# Fitting a minibinder to a streptococcal Mur ligase domain

How can a small protein hold a surface that mixes oily side chains, charges and backbone groups along a strand? Nonpolar groups favor burial, while polar groups that give up water need new partners. This is the problem posed by the target, a Mur ligase C-terminal domain-containing protein from Streptococcus. Every structure and binding outcome described here is computed, and none is measured.

Target sequence: MLPFFFIDYAHNGDSLEKLLSVVEPHQAGNITLIIGAMGNKGESRRKDFGKVISQHPRISPILTTDDPNFEDPSAICTEIAKHINRPATIIVDRALSIKTALSKTKTSDDAVIIAEKGADAFQLVNGERTAYAGDRAIASQFL

Starting minibinder: SRSPRELLERVDRKMEEVSDFQIFFDHMQSAIKKKLREGGDDEEARERIRAMLEKILKILSEYIEVDEEFERE

The predicted pose of the binder on its target:
């Protein structure tokens, strides 16, 4: 069975809502969302992500690291979780979060949505671009 | 009737029309081409791949429609 996943640059509340509204009607199984937020700017996105996720009870969020810059990635995830109306899984290691979500897919009706980074092969950590294999490269290990 | 290979090419072309939305299937495309090239007689596997590709095409088409409606406000 081939795992079913989507990689998208969705990085604000509106783009996340659009992505979920297109995918949900076609996936009858579990839908896991891999999402985080950038550090040191765009703080309103943390609340917006939490609100959008709260409006989509079928989505199983895994909160993870985007570009934390000088902030603690765990603190960013916790802030998003505060705006979600249900418990959310936090896995700070982005590669591990993707591997965990994909390893648990059972059928092609299950989906994993991997948001924010698109094709980026880096993470911004302490003001510097740090090497990151990329969402696509990590997800492709499960094909 | 469209073959899995023809569906793969259509999905790839549609992905280039949608600059802000990516559905990743490049490695799926390579795996599917390998199965088709090896002369597989596994019609059930081919049909599952076909169904998956048609679902992807439908999602992409709906994504484009939603994007156009959003922009017409």
């Amino acid at each position: 069975m081939l795992p079913f996943f989507f990689i998208d640059y969705a990085h604000n509340g509106d783009s996340l809502e659009k992505l979920l509204s297109v995918v949900e009607p076609h996936q009858a199984g579990n839908i896991t969302l891999i999402i985080g937020a950038m550090g040191n700017k765009g703080e309103s996105r943390r609340k917006d992500f939490g609100k959008v996720i709260s409006q989509h009870p079928r989505i199983s969020p895994i909160l993870t690291t985007d570009d934390p810059n000088f902030e603690d990635p765990s603190a960013i995830c916790t802030e998003i979780a505060k705006h979600i109306n249900r418990p959310a899984t936090i896995i700070v290691d982005r590669a591990l979060s993707i591997k965990t979500a994909l390893s648990k897919t059972k059928t092609s009706d299950d989906a994993v949505i991997i948001a924010e980074k698109g094709a980026d092969a880096f993470q911004l950590v302490n003001g510097e671009r740090t090497a990151y294999a990329g969402d696509r490269a990590i997800a492709s290990q499960f094909l | 009737s469209r073959s899995p290979r023809e569906l793969l090419e259509r999905v790839d072309r549609k992905m280039e029309e949608v600059s802000d939305f990516q559905i990743f299937f490049d490695h799926m495309q390579s795996a599917i081409k390998k199965k088709l090239r090896e002369g597989g007689d596994d019609e059930e596997a081919r049909e599952r791949i076909r169904a998956m590709l048609e679902k992807i095409l439908k999602i992409l088409s709906e994504y484009i429609e939603v994007d156009e409606e959003f922009e017409r406000e």

Each mutant is made from the working design, the best so far, and compared with it. Mutations always refer to binder residues.

## 1. What happens with D20->Y + Q22->W?

Both positions lie in a binder loop. The starting design has no reliable placement on the target, so neither has known contacts. Predicted binding is essentially unchanged. The added aromatic rings offer more surface to bury, but the binder still finds no convincing position, and the starting design stays.

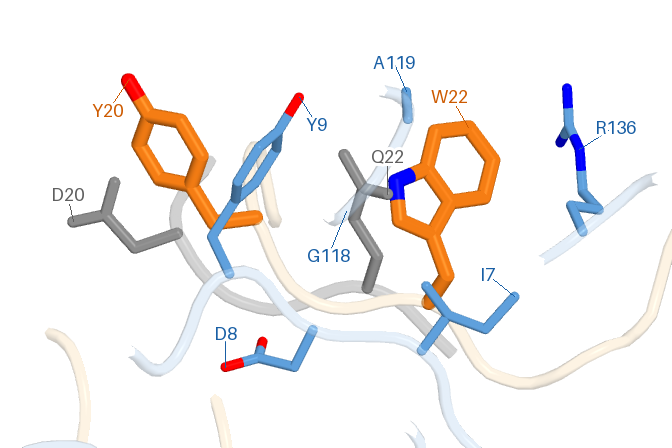
D20->Y + Q22->W near target I7, D8 and Y9, with old side chains in gray, new ones in orange and target residues in blue. Throughout, dashed lines are the polar contacts of just the one model drawn; a bond that most other predictions lack is treated as absent in the text.

## 2. What does Q22->F do?

This mutation exchanges the same loop glutamine, still without a known partner, for phenylalanine. No gain or loss is predicted, and it is set aside. The placement remains uncertain, suggesting that a ring here is not enough to anchor the binder.

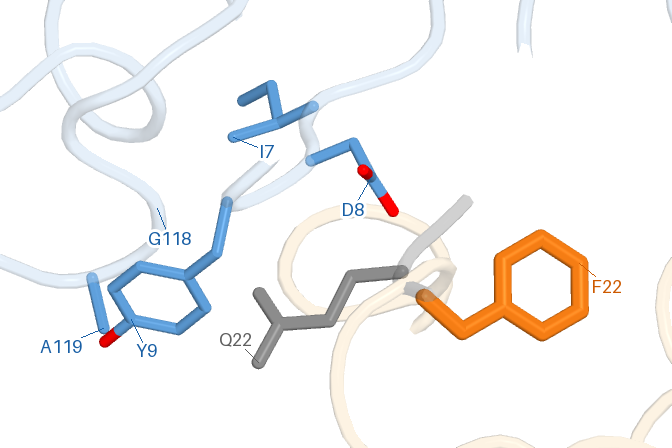
Q22->F near target I7, D8 and Y9.

## 3. How does K58->A affect the design?

K58, in the binder's third helix, has no contacts that can be trusted yet. Trimming it to alanine is expected to leave affinity about the same, so the starting design remains. With neither version docked convincingly, this says little about the lysine's role.

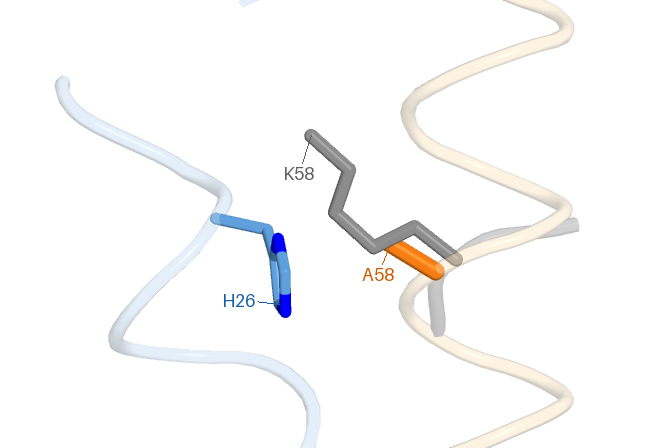
K58->A beside target H26.

## 4. What follows from Q22->D + H27->V?

The loop glutamine becomes an acid, and a histidine in the second helix becomes a small, branched hydrocarbon. Neither original residue has an established partner.

The pair brings a predicted gain and becomes the working design. The binder now takes a defined position, with V27 against target F5 and R136, while D22 makes no lasting contact. Valine plausibly suits the phenyl ring and the hydrocarbon stretch of the arginine, but the two mutations are not tested separately, so neither can claim the credit.

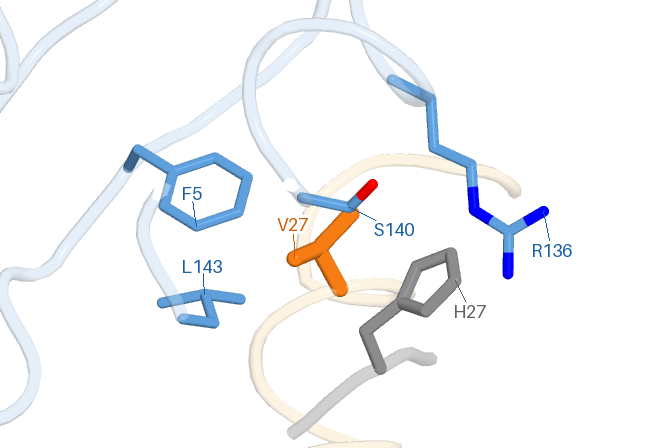
H27->V with target F5, R136, S140 and L143.

## 5. What is the effect of I59->S?

From the third helix, binder I59 rests against target F6, V22 and H26. Serine in its place is predicted to impair binding severely and is dropped. The mutant has no dependable position on the target, probably because a small hydroxyl side chain cannot fill the largely nonpolar space that isoleucine occupies.

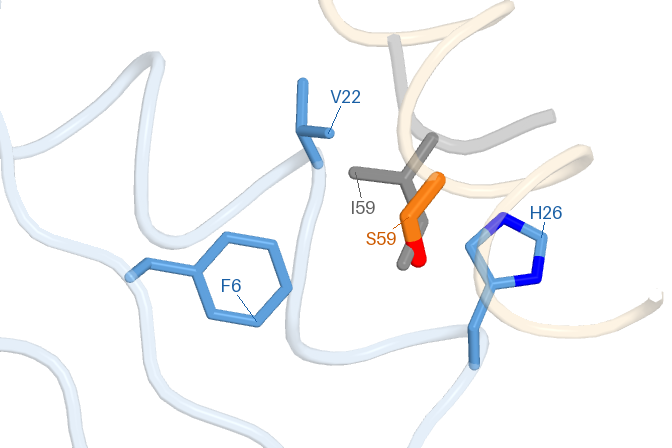
I59->S among target F6, V22 and H26.

## 6. How does F25->H compare?

Binder F25 reaches from the loop to target F6. With histidine there, the design is predicted to bind about as well, and the working design is unchanged. H25 has no consistent partner, and contacts of binder M28 with target F4 and binder D67 with target K18 also disappear. The contacts do not explain why these losses cost so little.

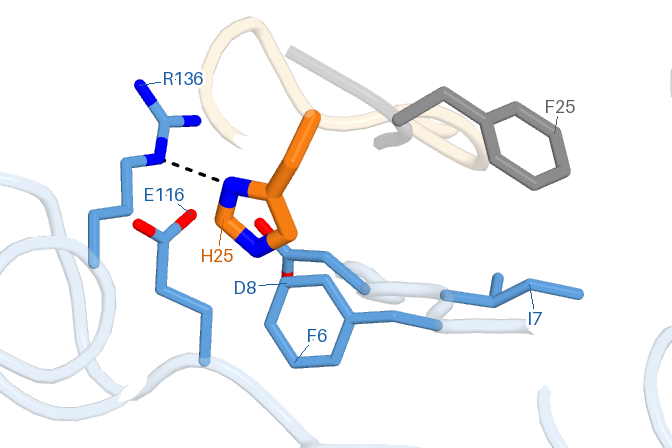
F25->H near target F6, I7 and D8, with the old binder laid onto the new pose.

## 7. What comes of F24->D?

The neighboring loop residue, F24, lies against target F6 and I7. Replacing its ring with a carboxylate is expected to enhance affinity, and this mutant becomes the working design.

D24 still touches I7, now hydrogen-bonds with it backbone to backbone, and forms a salt bridge with target R136. Binder D22 likewise pairs its backbone with target Y9, while binder I23 takes up contact with F6. Farther off, binder I59 leaves F6, and binder K55 trades its links to target D109 and the H26 backbone for the S108 backbone. The likely advantage is that aspartate meets a complementary charge while the loop settles along the target strand.

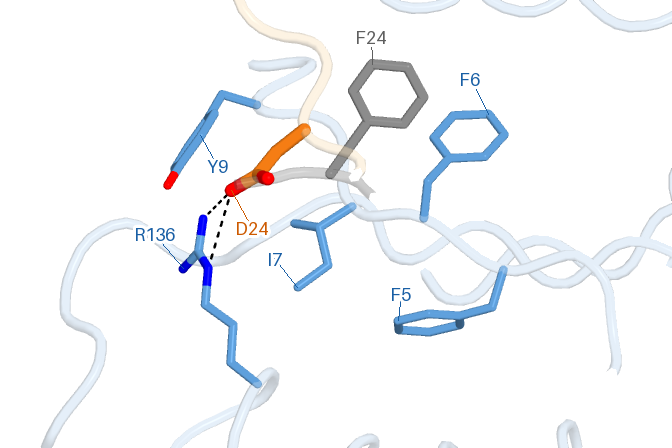
F24->D with target F6, I7, Y9 and R136.

## 8. What happens with K58->M + F70->Q?

Both residues belong to the third helix, where K58 leans on target H26 and F70 on target K18. The pair makes little predicted difference and is not kept.

M58 maintains the H26 contact, as a similarly long, flexible chain might, but Q70 only grazes K18. Binder Y63 shifts from target L19 to K18, and binder M28 reaches target P3. Both positions may be tolerant, or the effects may cancel.

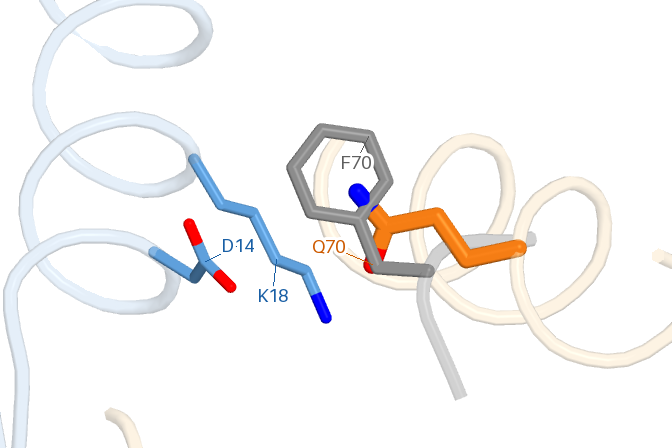
F70->Q beside target D14 and K18.

## 9. What does F25->K do?

In the current working design, binder F25 sits against target F4 and F6. Lysine produces a large predicted loss, so phenylalanine stays.

K25 finds no steady partner. The backbone bonds from binder D22 and D24 to the target strand vanish, as does binder M28's contact with target L2, although binder F21 picks up target F6, D8 and L19. Histidine also lost contact at this position without a clear penalty, so missing packing cannot be the whole explanation. A full positive charge may be harder to accommodate, or the loop may be more sensitive now that it pairs with the strand.

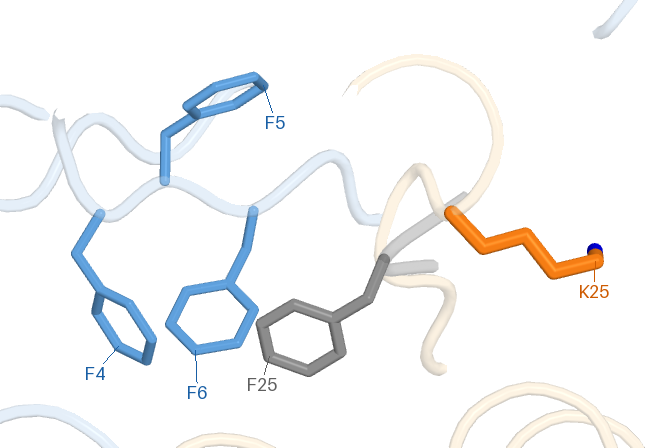
F25->K near target F4, F5 and F6.

## 10. How does D24->Y + I59->L affect the design?

Binder D24 holds target I7 and R136, while binder I59 now nestles against target F4 and H26. Together the mutations are predicted to destabilize the complex greatly, and both are discarded. No reliable binding position remains. Tyrosine cannot make the salt bridge, and leucine branches differently from isoleucine; either change, or both, could be responsible.

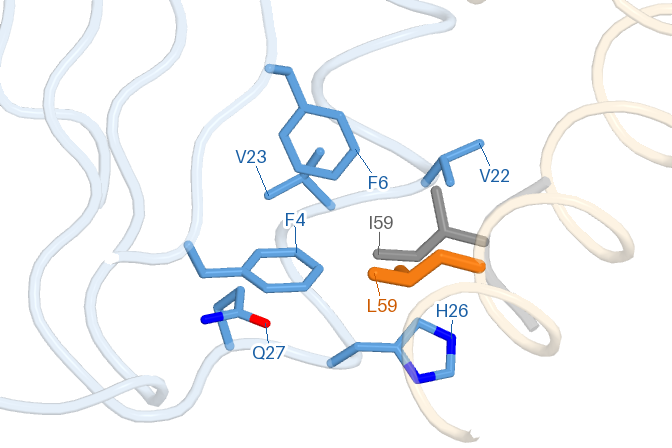
I59->L among target F4, F6, V22 and H26.

## 11. What is the effect of I56->N?

I56 is another third-helix residue in contact with target F4. Predicted affinity hardly moves with asparagine, and the working design stands.

N56 just brushes F4, and binder M52 and M28 lose contact with target F4 and L2, respectively. In the loop, binder F21 replaces D22 as the backbone partner of target Y9, leaving D22 near the like charge of target D8. Position 56 seems to be a less critical part of the packing around F4.

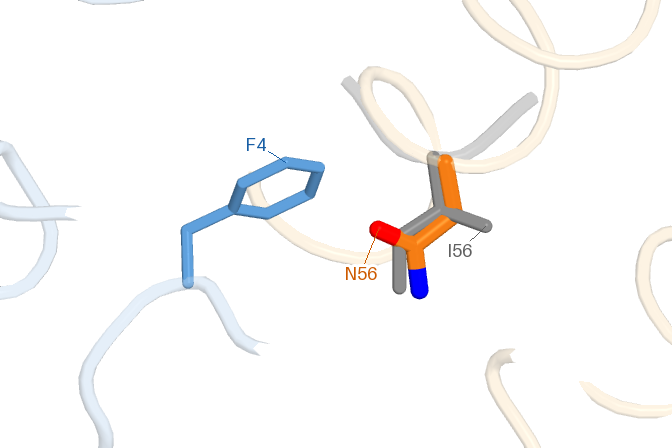
I56->N beside target F4.

## 12. What follows from M28->S?

From the second helix, binder M28 spreads across target L2, F4 and F5. The serine mutant is predicted to bind worse and is not adopted.

S28 hydrogen-bonds to the backbone of F5, binder D26 gains a salt bridge with target R136, and binder K55 switches from the backbone of target S108 to that of H26. These polar contacts apparently cannot replace the nonpolar surface that methionine covers.

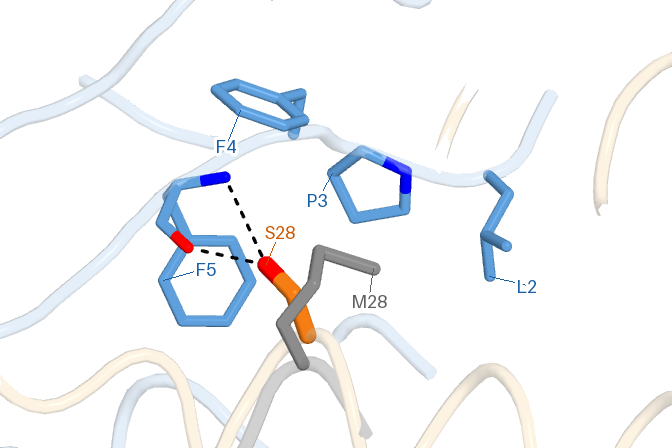
M28->S with target L2, F4 and F5.

## 13. What comes of I32->F + K55->Y?

Binder I32, in the second helix, only skims target L2. Binder K55, in the third, lies along target F4 and H26 and hydrogen-bonds to target Q27 and the S108 backbone.

Introducing both rings is expected to reduce affinity sharply, so neither is retained. The model no longer places the binder with confidence. Losing the lysine's reach and hydrogen bonds is a plausible cause, but crowding by either ring could also contribute.

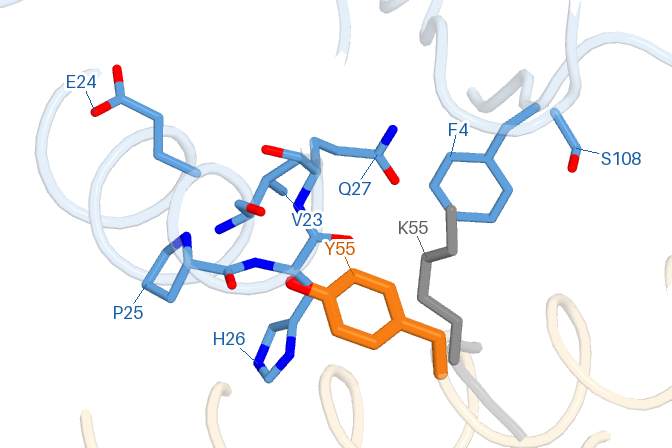
K55->Y near target F4, H26, Q27 and S108, with the mutant laid onto the earlier design's pose.

## 14. How does I32->A compare?

This time binder I32, with its marginal touch on target L2, is shortened on its own. The result is a predicted loss, and isoleucine stays.

A32 has no regular target contact. Binder M28 slips from target L2 to P3, binder K55 moves from the backbone of target S108 to that of H26, and binder Y63 reaches target K18. Since I32 contributes so little direct contact, it may matter by bracing neighboring binder residues.

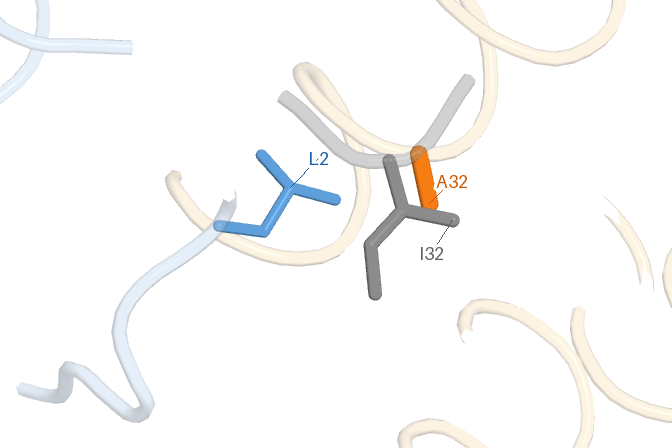
I32->A near target L2.

## 15. What happens with D24->G + I59->K?

Glycine removes the loop side chain that pairs with target R136 and touches I7. Lysine replaces the isoleucine lying against target F4 and H26. The mutant is predicted to bind far worse and is rejected.

It has no credible docked position. Glycine forfeits the salt bridge and may loosen the loop, while lysine brings charge into a mostly nonpolar spot. Their shares of the damage cannot be separated.

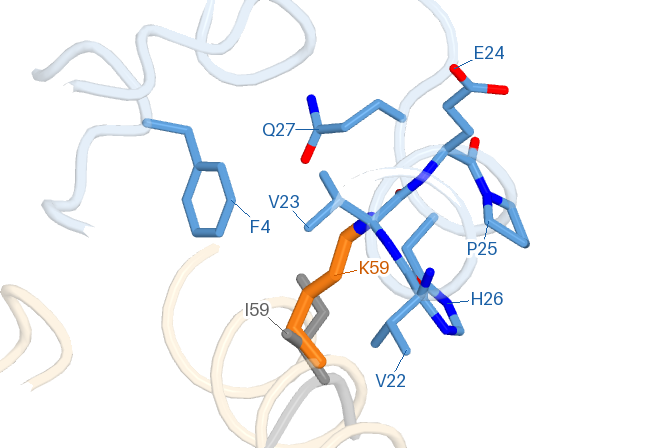
I59->K near target F4, V22 and H26, with the mutant laid onto the earlier design's pose.

## 16. What does D67->M do?

Binder D67, late in the third helix, forms a salt bridge with target K18. Methionine is predicted to improve binding greatly and is carried forward.

M67 packs against the same lysine, while the backbone bond between binder D22 and target Y9 and the link from binder K55 to the target S108 backbone are lost. An exposed salt bridge often earns little because water already satisfies both charges, so covering the lysine's hydrocarbon chain may be worth more. Methionine also favors helices more than aspartate does. The contacts alone do not account for the size of the gain.

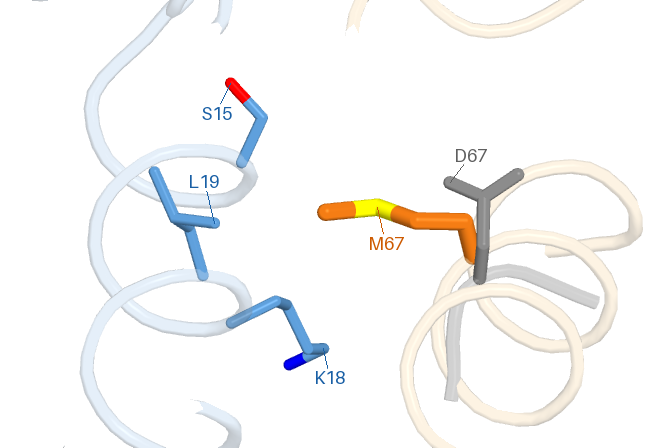
D67->M with target S15, K18 and L19.

## What does this target want from a binder?

The best design overall carries Q22->D + F24->D + H27->V + D67->M. It has a confidently modelled interface and is predicted to bind far better than the start.

Final minibinder: SRSPRELLERVDRKMEEVSDFDIDFDVMQSAIKKKLREGGDDEEARERIRAMLEKILKILSEYIEVMEEFERE

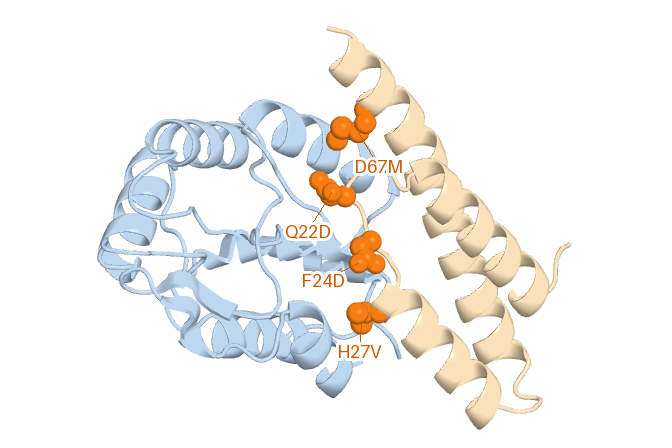
The final complex, with the target in pale blue, the binder in pale orange and side chains that differ from the start as orange spheres.

The predictions favor a loop running along the target strand, with an aspartate at binder position 24 pairing with the I7 backbone and the charge of R136. Beside it, binder D22 hydrogen-bonds to target H11, though its own contribution is untested.

They also favor nonpolar cover for target L2, F4, F5 and F6, supplied by binder I23, F25, V27, M28 and I59, with I32 apparently in support. Along the third helix, binder K55 combines packing on F4 and H26 with a hydrogen bond to Q27, and binder Y63, V66, M67 and F70 cover the target helix around K18, L19 and V22. Charge matching depends on the location: an acid is favored opposite R136, but methionine is favored over aspartate opposite K18.

The predictions argue against serine at binder positions 28 and 59, alanine at 32, and lysine at 25. Replacing D24 or K55 also looks risky, although that evidence comes only from paired mutations.